The target is an amino acid-binding ACT domain protein from Dethiobacter alkaliphilus.

Target sequence: MIETLLAKTQLKLYPEPVVVVGLDPETRRQVVELAHRDGMISLVFLPHEVTMIVTEALWQEAGSLFPAAKAESGFCLLTLDITLPWNVVGYLARVTEILAEAEISVGVISSHASDHLLIREAELPKAIEWLANLGVTFKSD

Starting antibody, heavy chain then light chain, each numbered sequentially along its own sequence: VH: EVQLVESGGGLVQPGGSLRLSCAASEIIFDYDFMRWVRQAPGKGLEWVSDILNVDYTSYADSVKGRFSISRDNSKNTMYLQMSDLRAEDTAVYYCARMRYRGKDYGLVWGQGTTVTVSS VL: DIQMTQSPASLSASVGDRVTISCQASQDVEKFVNWYQHKPGRAPKLLIFDASKLYTGVPSRFSGSGSGTHFTLTISSLQPEDIATYYCLQDYNRPRTFGGGTKVEIK

Backbone model:
């Protein structure tokens, strides 16, 4: 039951804002040189696009290396901290449906262990409240 | 209805320190964003700081490195520790709590506390 | 920093008049603009959030519109109790910034 899985889910907030950066594929070498840095979160290499997601701190430090980049700041990264059974269908769809009902635009990153949500910082209180009403707990340290 | 009450304002010399408190009459949830806003005499409103938790805070450039926001949810209280105070920090300081209840935005303000920095 | 430029800085209108206040952002802030009413000696009061949504308990004569860089607050029929200074706030990005304010008076 998806509701039971939601009730077992903890939201973990990455402790600083992130920036979503769109880049020309010709910048791949420069992007890879950042991959070891603290604050690198995600790299996506496609034939016509490079996307990286970095902390705001890293972008402030290194952003001048990419003058043609299209950078979107003001995002938060929330992890859906739950271990899902292998046969679960519709968990992420239910989460994103809830956020759509709240009129919250969301991006999704999937890692091996978890799904992660990109949400505007301005929308974070609403997102947490809407998920909390379905039994999702917010993990605050 | 929830009420916010600021305290800790007063007269302080330049370079001095002051701690403002913002006490809530009801429980402050872990997911409530809390905010300080100030208004200097004859000036408009200025954002000062936000807090969600100890690792998720932000500050106006004019106060970075001098002010520290914190909260103690067991006491339903937010704090603003002000250090190295300057004449331009003279203002009425308001606290606020930002919360949603469904689609309804919930914003509560305190009545303000006055900080005067004077030599 | 995102600058919020309000206009006019002050205005005077008669009871019953339609009043419009504008706020221009120096960059795209999407819908993340709030409007506040502030009277001397009192806490600020939220009127409009997310550019166009009326806050609970606020009279329906207040409305907001806009997205991106250009925003307006409208009072459809000015009342004596609407004498105040009005501020826009962008809540899109750090640091949060208010407009310079618009003082509204009755002729």
């Amino acid at each position: 039951m998806i509701e039971t899985l939601l009730a077992k889910t903890q939201l973990k907030l990455y402790p600083e804002p992130v920036v979503v950066v769109g880049l020309d594929p010709e910048t791949r070498r420069q992007v890879v040189e950042l991959a070891h840095r603290d604050g690198m979160i995600s790299l996506v290499f496609l034939p016509h696009e490079v996307t990286m997601i970095v902390t705001e701190a890293l972008w402030q430090e290194a952003g001048s290396l990419f003058p043609a980049a299209k950078a979107e700041s003001g995002f938060c990264l929330l992890t859906l901290d739950i271990t899902l059974p292998w046969n679960v269908v519709g968990y992420l769809a239910r989460v994103t449906e809830i956020l759509a009902e709240a009129e919250i635009s969301v991006g999704v990153i999937s890692s091996h262990a978890s799904d992660h949500l990109l949400i505007r910082e301005a929308e974070l209180p609403k997102a947490i409240e809407w998920l909390a009403n379905l039994g999702v707990t917010f993990k605050s340290d | 209805e929830v009420q916010l009450v600021e305290s800790g304002g007063g007269l302080v010399q330049p370079g001095g320190s002051l701690r403002l408190s913002c006490a809530a009459s009801e429980i402050i949830f872990d997911y409530d964003f809390m905010r300080w806003v100030r208004q200097a005499p004859g000036k408009g409103l200025e954002w000062v700081s936000d807090i969600l938790n100890v690792d998720y805070t932000s500050y106006a450039d004019s106060v970075k490195g001098r002010f520290s926001i914190s909260r103690d949810n067991s006491k339903n209280t937010m704090y603003l520790q002000m250090s190295d105070l300057r004449a331009e920090d003279t203002a009425v300081y308001y606290c606020a709590r930002m919360r949603y209840r469904g689609k309804d935005y919930g914003l509560v303000w305190g009545q303000g506390t006055t900080v005067t920095v004077s030599s | 920093d995102i600058q919020m430029t309000q206009s006019p800085a002050s205005l005077s209108a008669s009871v019953g008049d339609r009043v419009t206040i504008s706020c221009q952002a120096s960059q795209d802030v999407e819908k993340f603009v709030n409007w506040y009413q502030h009277k001397p000696g009192r806490a600020p009061k939220l009127l409009i959030f997310d550019a166009s949504k009326l806050y609970t308990g606020v009279p329906s004569r207040f409305s907001g519109s806009g997205s991106g860089t250009h925003f307006t607050l409208t009072i459809s029929s000015l009342q004596p109790e609407d004498i105040a200074t009005y501020y826009c706030l962008q809540d899109y990005n750090r640091p949060r910034t208010f407009g310079g304010g618009t003082k509204v008076e009755i002729k």

Every structure here, and every change in binding, is a computed prediction; none was measured.

## Heavy-chain N53→T

Up, down, or flat: where does predicted binding go after heavy-chain N53→T, a change in the second heavy-chain loop (CDR-H2)?

Up, by a plain margin, so T53 is carried forward. N53 only grazes the target's F138 and S140, while T53 rests against both. Threonine's methyl group probably suits the greasy face of F138 better than asparagine's fully polar end. Nearby contacts shift too: heavy-chain L52 moves from the target's F138 to its L124.

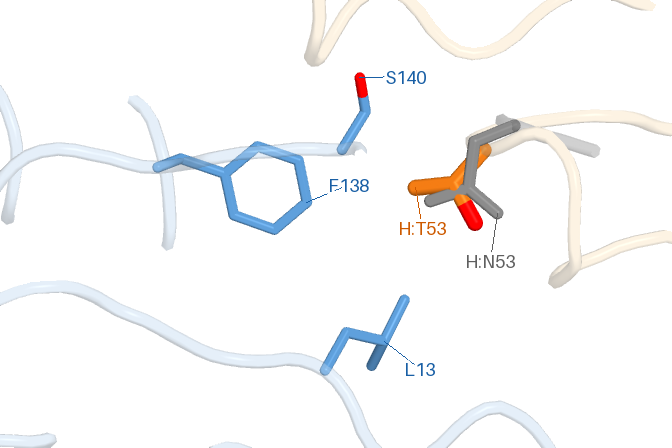
Heavy-chain N53→T, with the old side chain in gray, the new one in orange and the target's L13, F138 and S140 in blue. Each close-up shows one of several predicted models, with close polar atoms joined by dashes; a bond that most other predictions lack is treated as absent in the text.

## Heavy-chain R101→Y with light-chain R96→S

How does a variant joining heavy-chain R101→Y (CDR-H3) and light-chain R96→S (CDR-L3) alter the predicted interaction with the target?

It is greatly diminished, and the running best stays as it was. Y101 actually gains contacts, touching the target's E129, W130 and N133, with a backbone hydrogen bond to E129. On the light chain, however, R96 had a salt bridge with the target's E121, and S96 makes no steady contact. Losing that charge pair is a likely cost, but the two changes came together, so neither can be blamed alone.

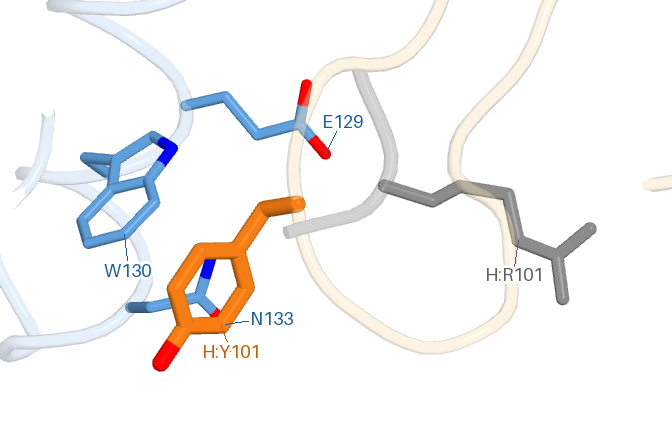
Heavy-chain R101→Y beside the target's E129, W130 and N133.

## Heavy-chain Y31→K

Gain, loss, or neutral with respect to predicted binding: which label fits heavy-chain Y31→K, in CDR-H1?

Gain, a plain one, and K31 joins the running best. Y31 touches the target's I128 and F138 and hydrogen-bonds to its E129. K31 gives up F138, keeps I128 and forms a salt bridge with E129. A positive side chain facing a negative one is a plausible reason for the improvement.

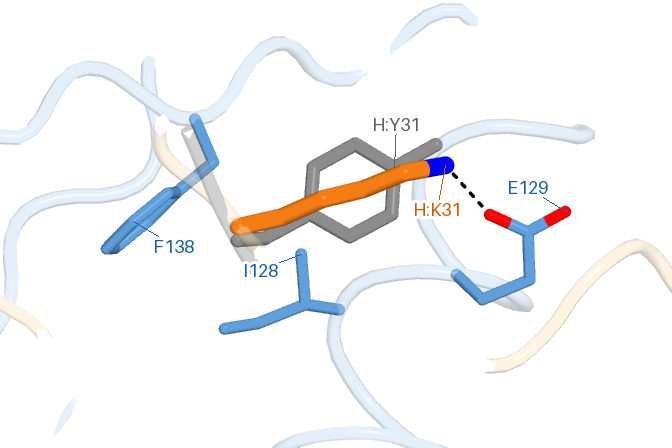
Heavy-chain Y31→K beside the target's I128, E129 and F138.

## Heavy-chain L52→S with heavy-chain Y56→F

Is the variant carrying both heavy-chain L52→S and heavy-chain Y56→F, two changes in CDR-H2, predicted to strengthen or weaken binding?

To weaken it, and by a lot; neither change is kept. L52 lies against the target's L124 and F138. Y56 covers L13, P15, E16, E121 and L124, and hydrogen-bonds to E121. In the variant, neither new side chain can be placed reliably. S52 is too small and polar to replace leucine's greasy contact, and F56 lacks the hydroxyl needed for the hydrogen bond. Either loss could matter, and this variant cannot separate them.

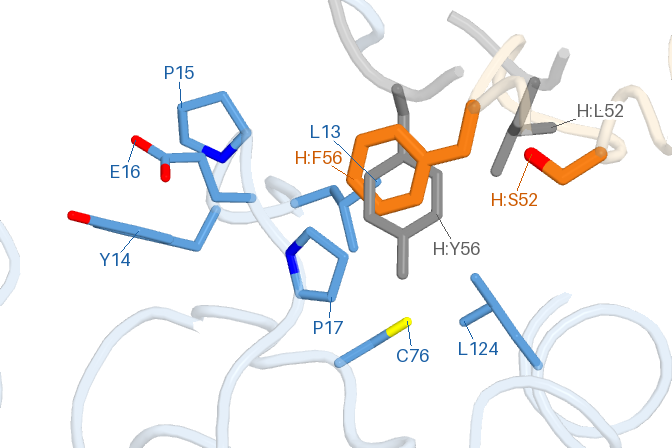
Heavy-chain L52→S and Y56→F beside the target's L13, Y14, P15, E16, P17, C76 and L124.

## Heavy-chain T53→S

Does heavy-chain T53→S, which trims the CDR-H2 threonine by one methyl group, outperform the running best in predicted binding?

No, the two perform about alike, and T53 stays. S53 still touches the target's S140 but loses F138, as might be expected of a smaller side chain. That contact seems to add little by itself.

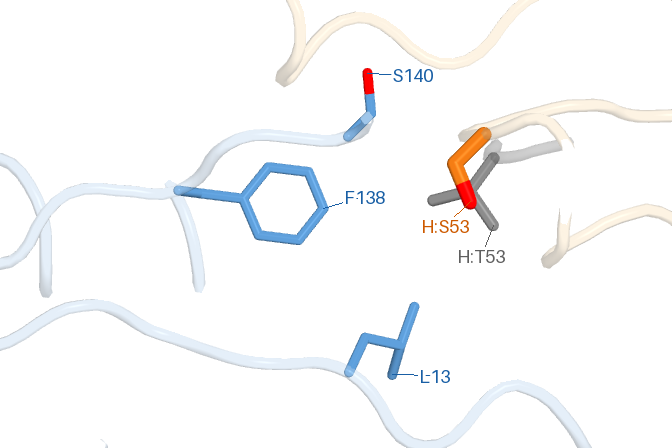
Heavy-chain T53→S beside the target's L13, F138 and S140.

## Heavy-chain Y100→L

Up, down, or flat: what happens to predicted binding after heavy-chain Y100→L, in CDR-H3?

Down, steeply, so Y100 remains. This tyrosine lies across the target's P125, K126 and E129. The leucine has no dependable modelled position, so its contacts can't be read. It is greasy but has no aromatic ring, which may leave it a poor substitute on this mixed surface.

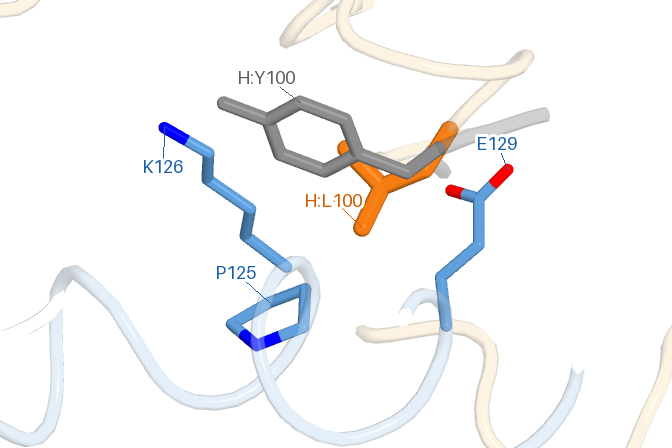
Heavy-chain Y100→L beside the target's P125, K126 and E129.

## Light-chain R96→V

How does light-chain R96→V, made alone in CDR-L3, alter the predicted interaction?

It is strongly diminished, and R96 is retained. The arginine's salt bridge with the target's E121 disappears, and V96 makes no steady contact in its place. An uncharged side chain cannot pair with the glutamate, which probably explains much of the drop. Here no second change clouds the picture.

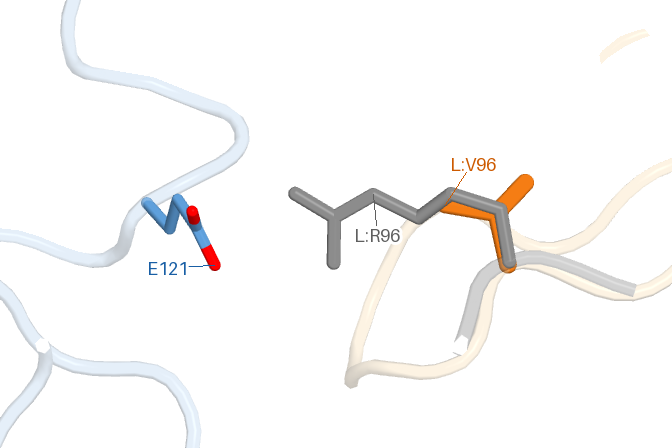
Light-chain R96→V beside the target's E121.

## Heavy-chain Y100→M

Gain, loss, or neutral: how should heavy-chain Y100→M, a longer and more flexible replacement than leucine, be labelled for predicted binding?

Loss, plain rather than drastic, so Y100 stays again. M100 keeps the target's K126 and E129 but lets go of P125. The neighboring heavy-chain G102 also loses its backbone hydrogen bond to E129. Without an aromatic ring, methionine probably covers this patch less well.

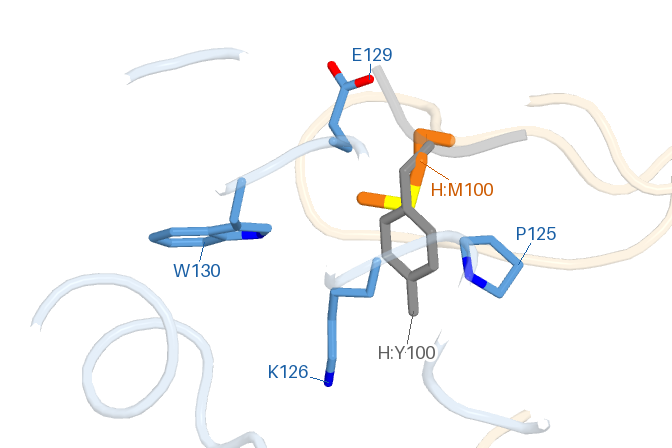
Heavy-chain Y100→M beside the target's P125, K126, E129 and W130.

## Heavy-chain D30→L with light-chain Y92→W

Is a variant pairing heavy-chain D30→L (CDR-H1) with light-chain Y92→W (CDR-L3) predicted to strengthen or weaken binding?

To weaken it, plainly; both original residues stay. L30 sits as loosely near the target's F138 and S140 as D30 did. W92 still lies against the target's R120 but loses the hydrogen bond that Y92 made to it. That loss may contribute, though the paired changes leave the cause unsettled.

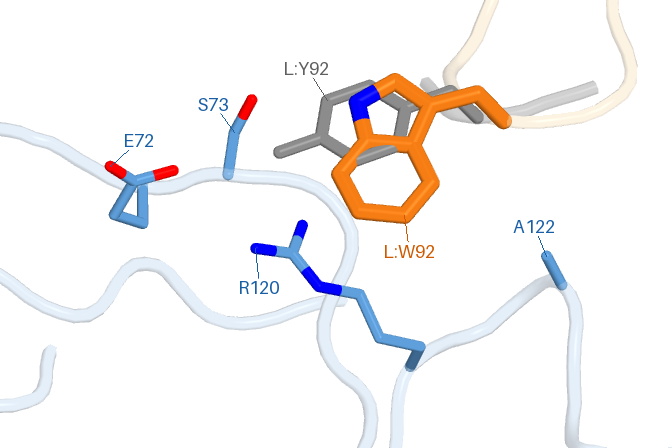
Light-chain Y92→W beside the target's E72, S73, R120 and A122.

## Light-chain F32→L

Does light-chain F32→L, in CDR-L1, outperform the running best in predicted binding?

No, it plainly underperforms, and F32 stays. The phenylalanine touches the target's A122 and E123. L32 keeps A122 and picks up R120, but loses E123. The swap of contacts looks nearly even, so the contacts alone don't settle the matter; the missing aromatic ring is one possible reason.

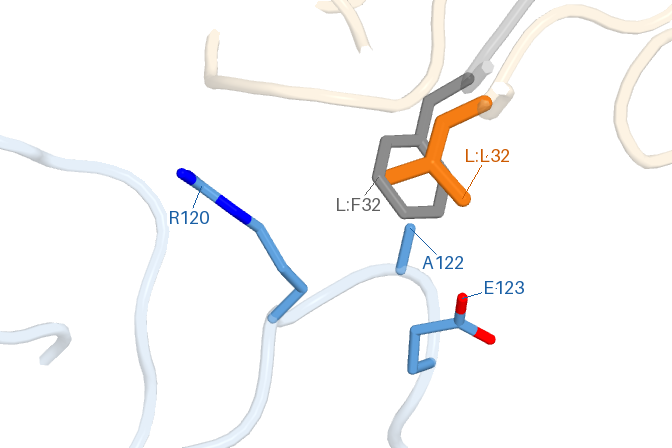
Light-chain F32→L beside the target's R120, A122 and E123.

## Heavy-chain D30→Y

Up, down, or flat: where does predicted binding go after heavy-chain D30→Y, a change to a large aromatic in CDR-H1?

Down, plainly, so D30 is kept. Y30 settles against the target's F138, where D30 had only loose contact, yet heavy-chain F33 loses its contact with L124. One contact gained and one lost do not clearly explain the result.

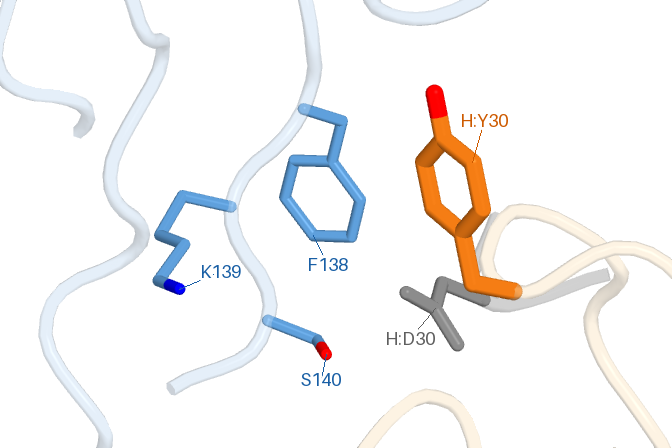
Heavy-chain D30→Y beside the target's F138, K139 and S140.

## Heavy-chain D55→S with heavy-chain K103→D

How does a variant joining heavy-chain D55→S (CDR-H2) and heavy-chain K103→D (CDR-H3) alter the predicted interaction?

It is plainly enhanced, and both changes enter the running best. S55 grazes the target's P15 just as D55 did. K103 lies against the target's W130; D103 gives that up for a salt bridge with K126. Opposite charges meeting there may help, but the changes were not tested apart.

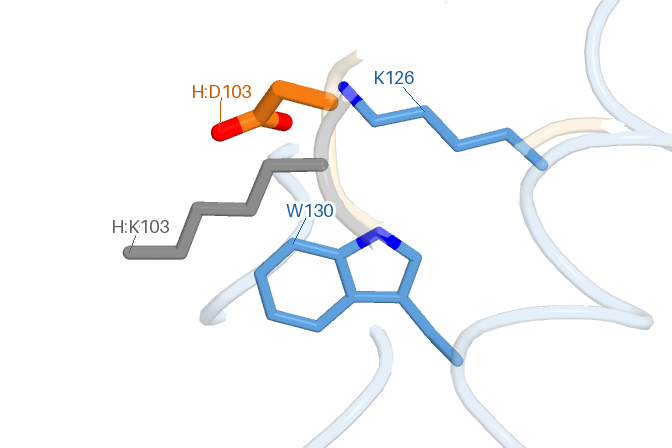
Heavy-chain K103→D beside the target's K126 and W130.

## Heavy-chain Y56→K

Gain, loss, or neutral: which label suits heavy-chain Y56→K, in CDR-H2, for predicted binding?

Loss, and a large one; Y56 stays. K56 replaces the tyrosine's hydrogen bond to the target's E121 with a salt bridge, but keeps only L13 of its packing, losing P15 and E16. Light-chain R96 also loses its salt bridge with E121. The charge seemingly cannot make up for the lost aromatic coverage.

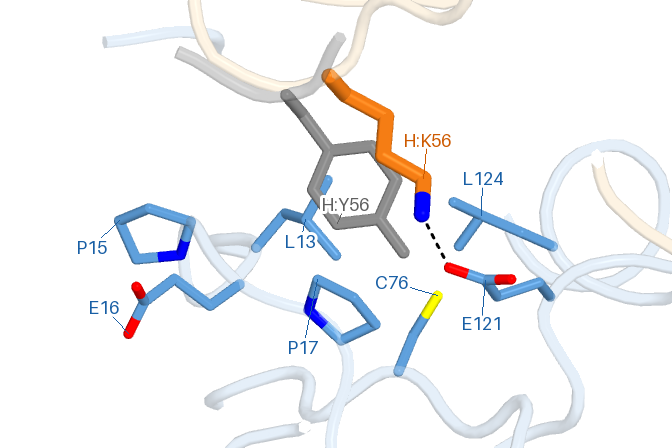
Heavy-chain Y56→K beside the target's L13, P15, E16, P17, C76, E121 and L124.

## Light-chain F32→N

Is light-chain F32→N, a small polar replacement in CDR-L1, predicted to strengthen or weaken binding?

To weaken it, plainly, so F32 stays. N32 merely grazes the target's A122 and E123, and neighboring light-chain K31 loses its salt bridge with E123. Asparagine is probably too small and polar to fill the phenylalanine's place.

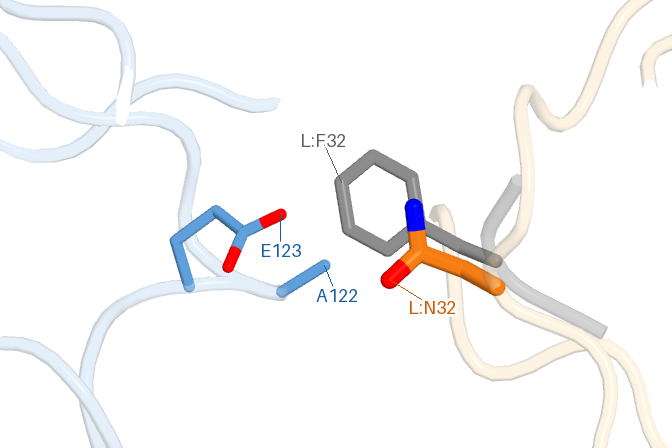
Light-chain F32→N beside the target's A122 and E123.

## What this target wants from a binder

The overall best design carries heavy-chain Y31→K, N53→T, D55→S and K103→D, with the light chain unchanged. It is predicted to bind far better than the start.

Final antibody, heavy chain then light chain: VH: EVQLVESGGGLVQPGGSLRLSCAASEIIFDKDFMRWVRQAPGKGLEWVSDILTVSYTSYADSVKGRFSISRDNSKNTMYLQMSDLRAEDTAVYYCARMRYRGDDYGLVWGQGTTVTVSS VL: DIQMTQSPASLSASVGDRVTISCQASQDVEKFVNWYQHKPGRAPKLLIFDASKLYTGVPSRFSGSGSGTHFTLTISSLQPEDIATYYCLQDYNRPRTFGGGTKVEIK

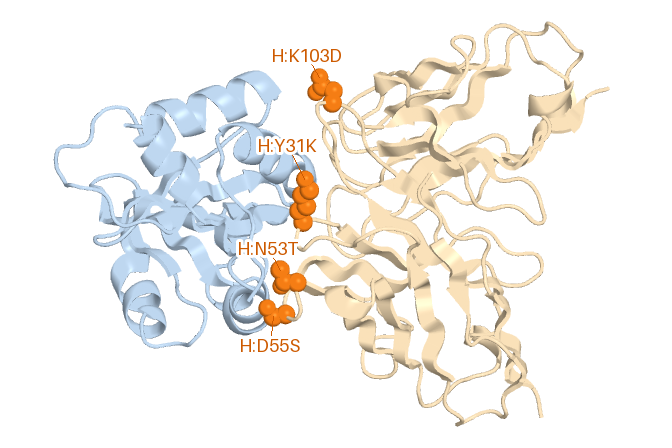
The whole final complex, with the target in pale blue, the binder in pale orange and the side chains that differ from the start as orange spheres.

The predictions favor aromatic side chains at three positions: heavy-chain Y56 over the target's L13, P15, E16 and E121; heavy-chain Y100 over P125, K126 and E129; and light-chain F32 against A122 and E123. Leucine and methionine fall short at heavy-chain 100, as do leucine and asparagine at light-chain 32. At heavy-chain 56, lysine's charge is no substitute for tyrosine.

They also favor charges that match the target's. Light-chain R96 should stay positive to meet E121, and heavy-chain K31 suits E129. Heavy-chain D103 facing K126 looks promising, though it was tested only alongside D55→S. Heavy-chain 53 does about equally well with threonine or serine, both small. Heavy-chain D30 is best left alone: tyrosine there is predicted to hurt, for unclear reasons, and leucine was tried only with another change. Doubt also remains over heavy-chain L52 and light-chain Y92, whose replacements were never tested alone. What to avoid, above all, is giving up the pairing with E121 or the aromatic cover at heavy-chain 56 and 100.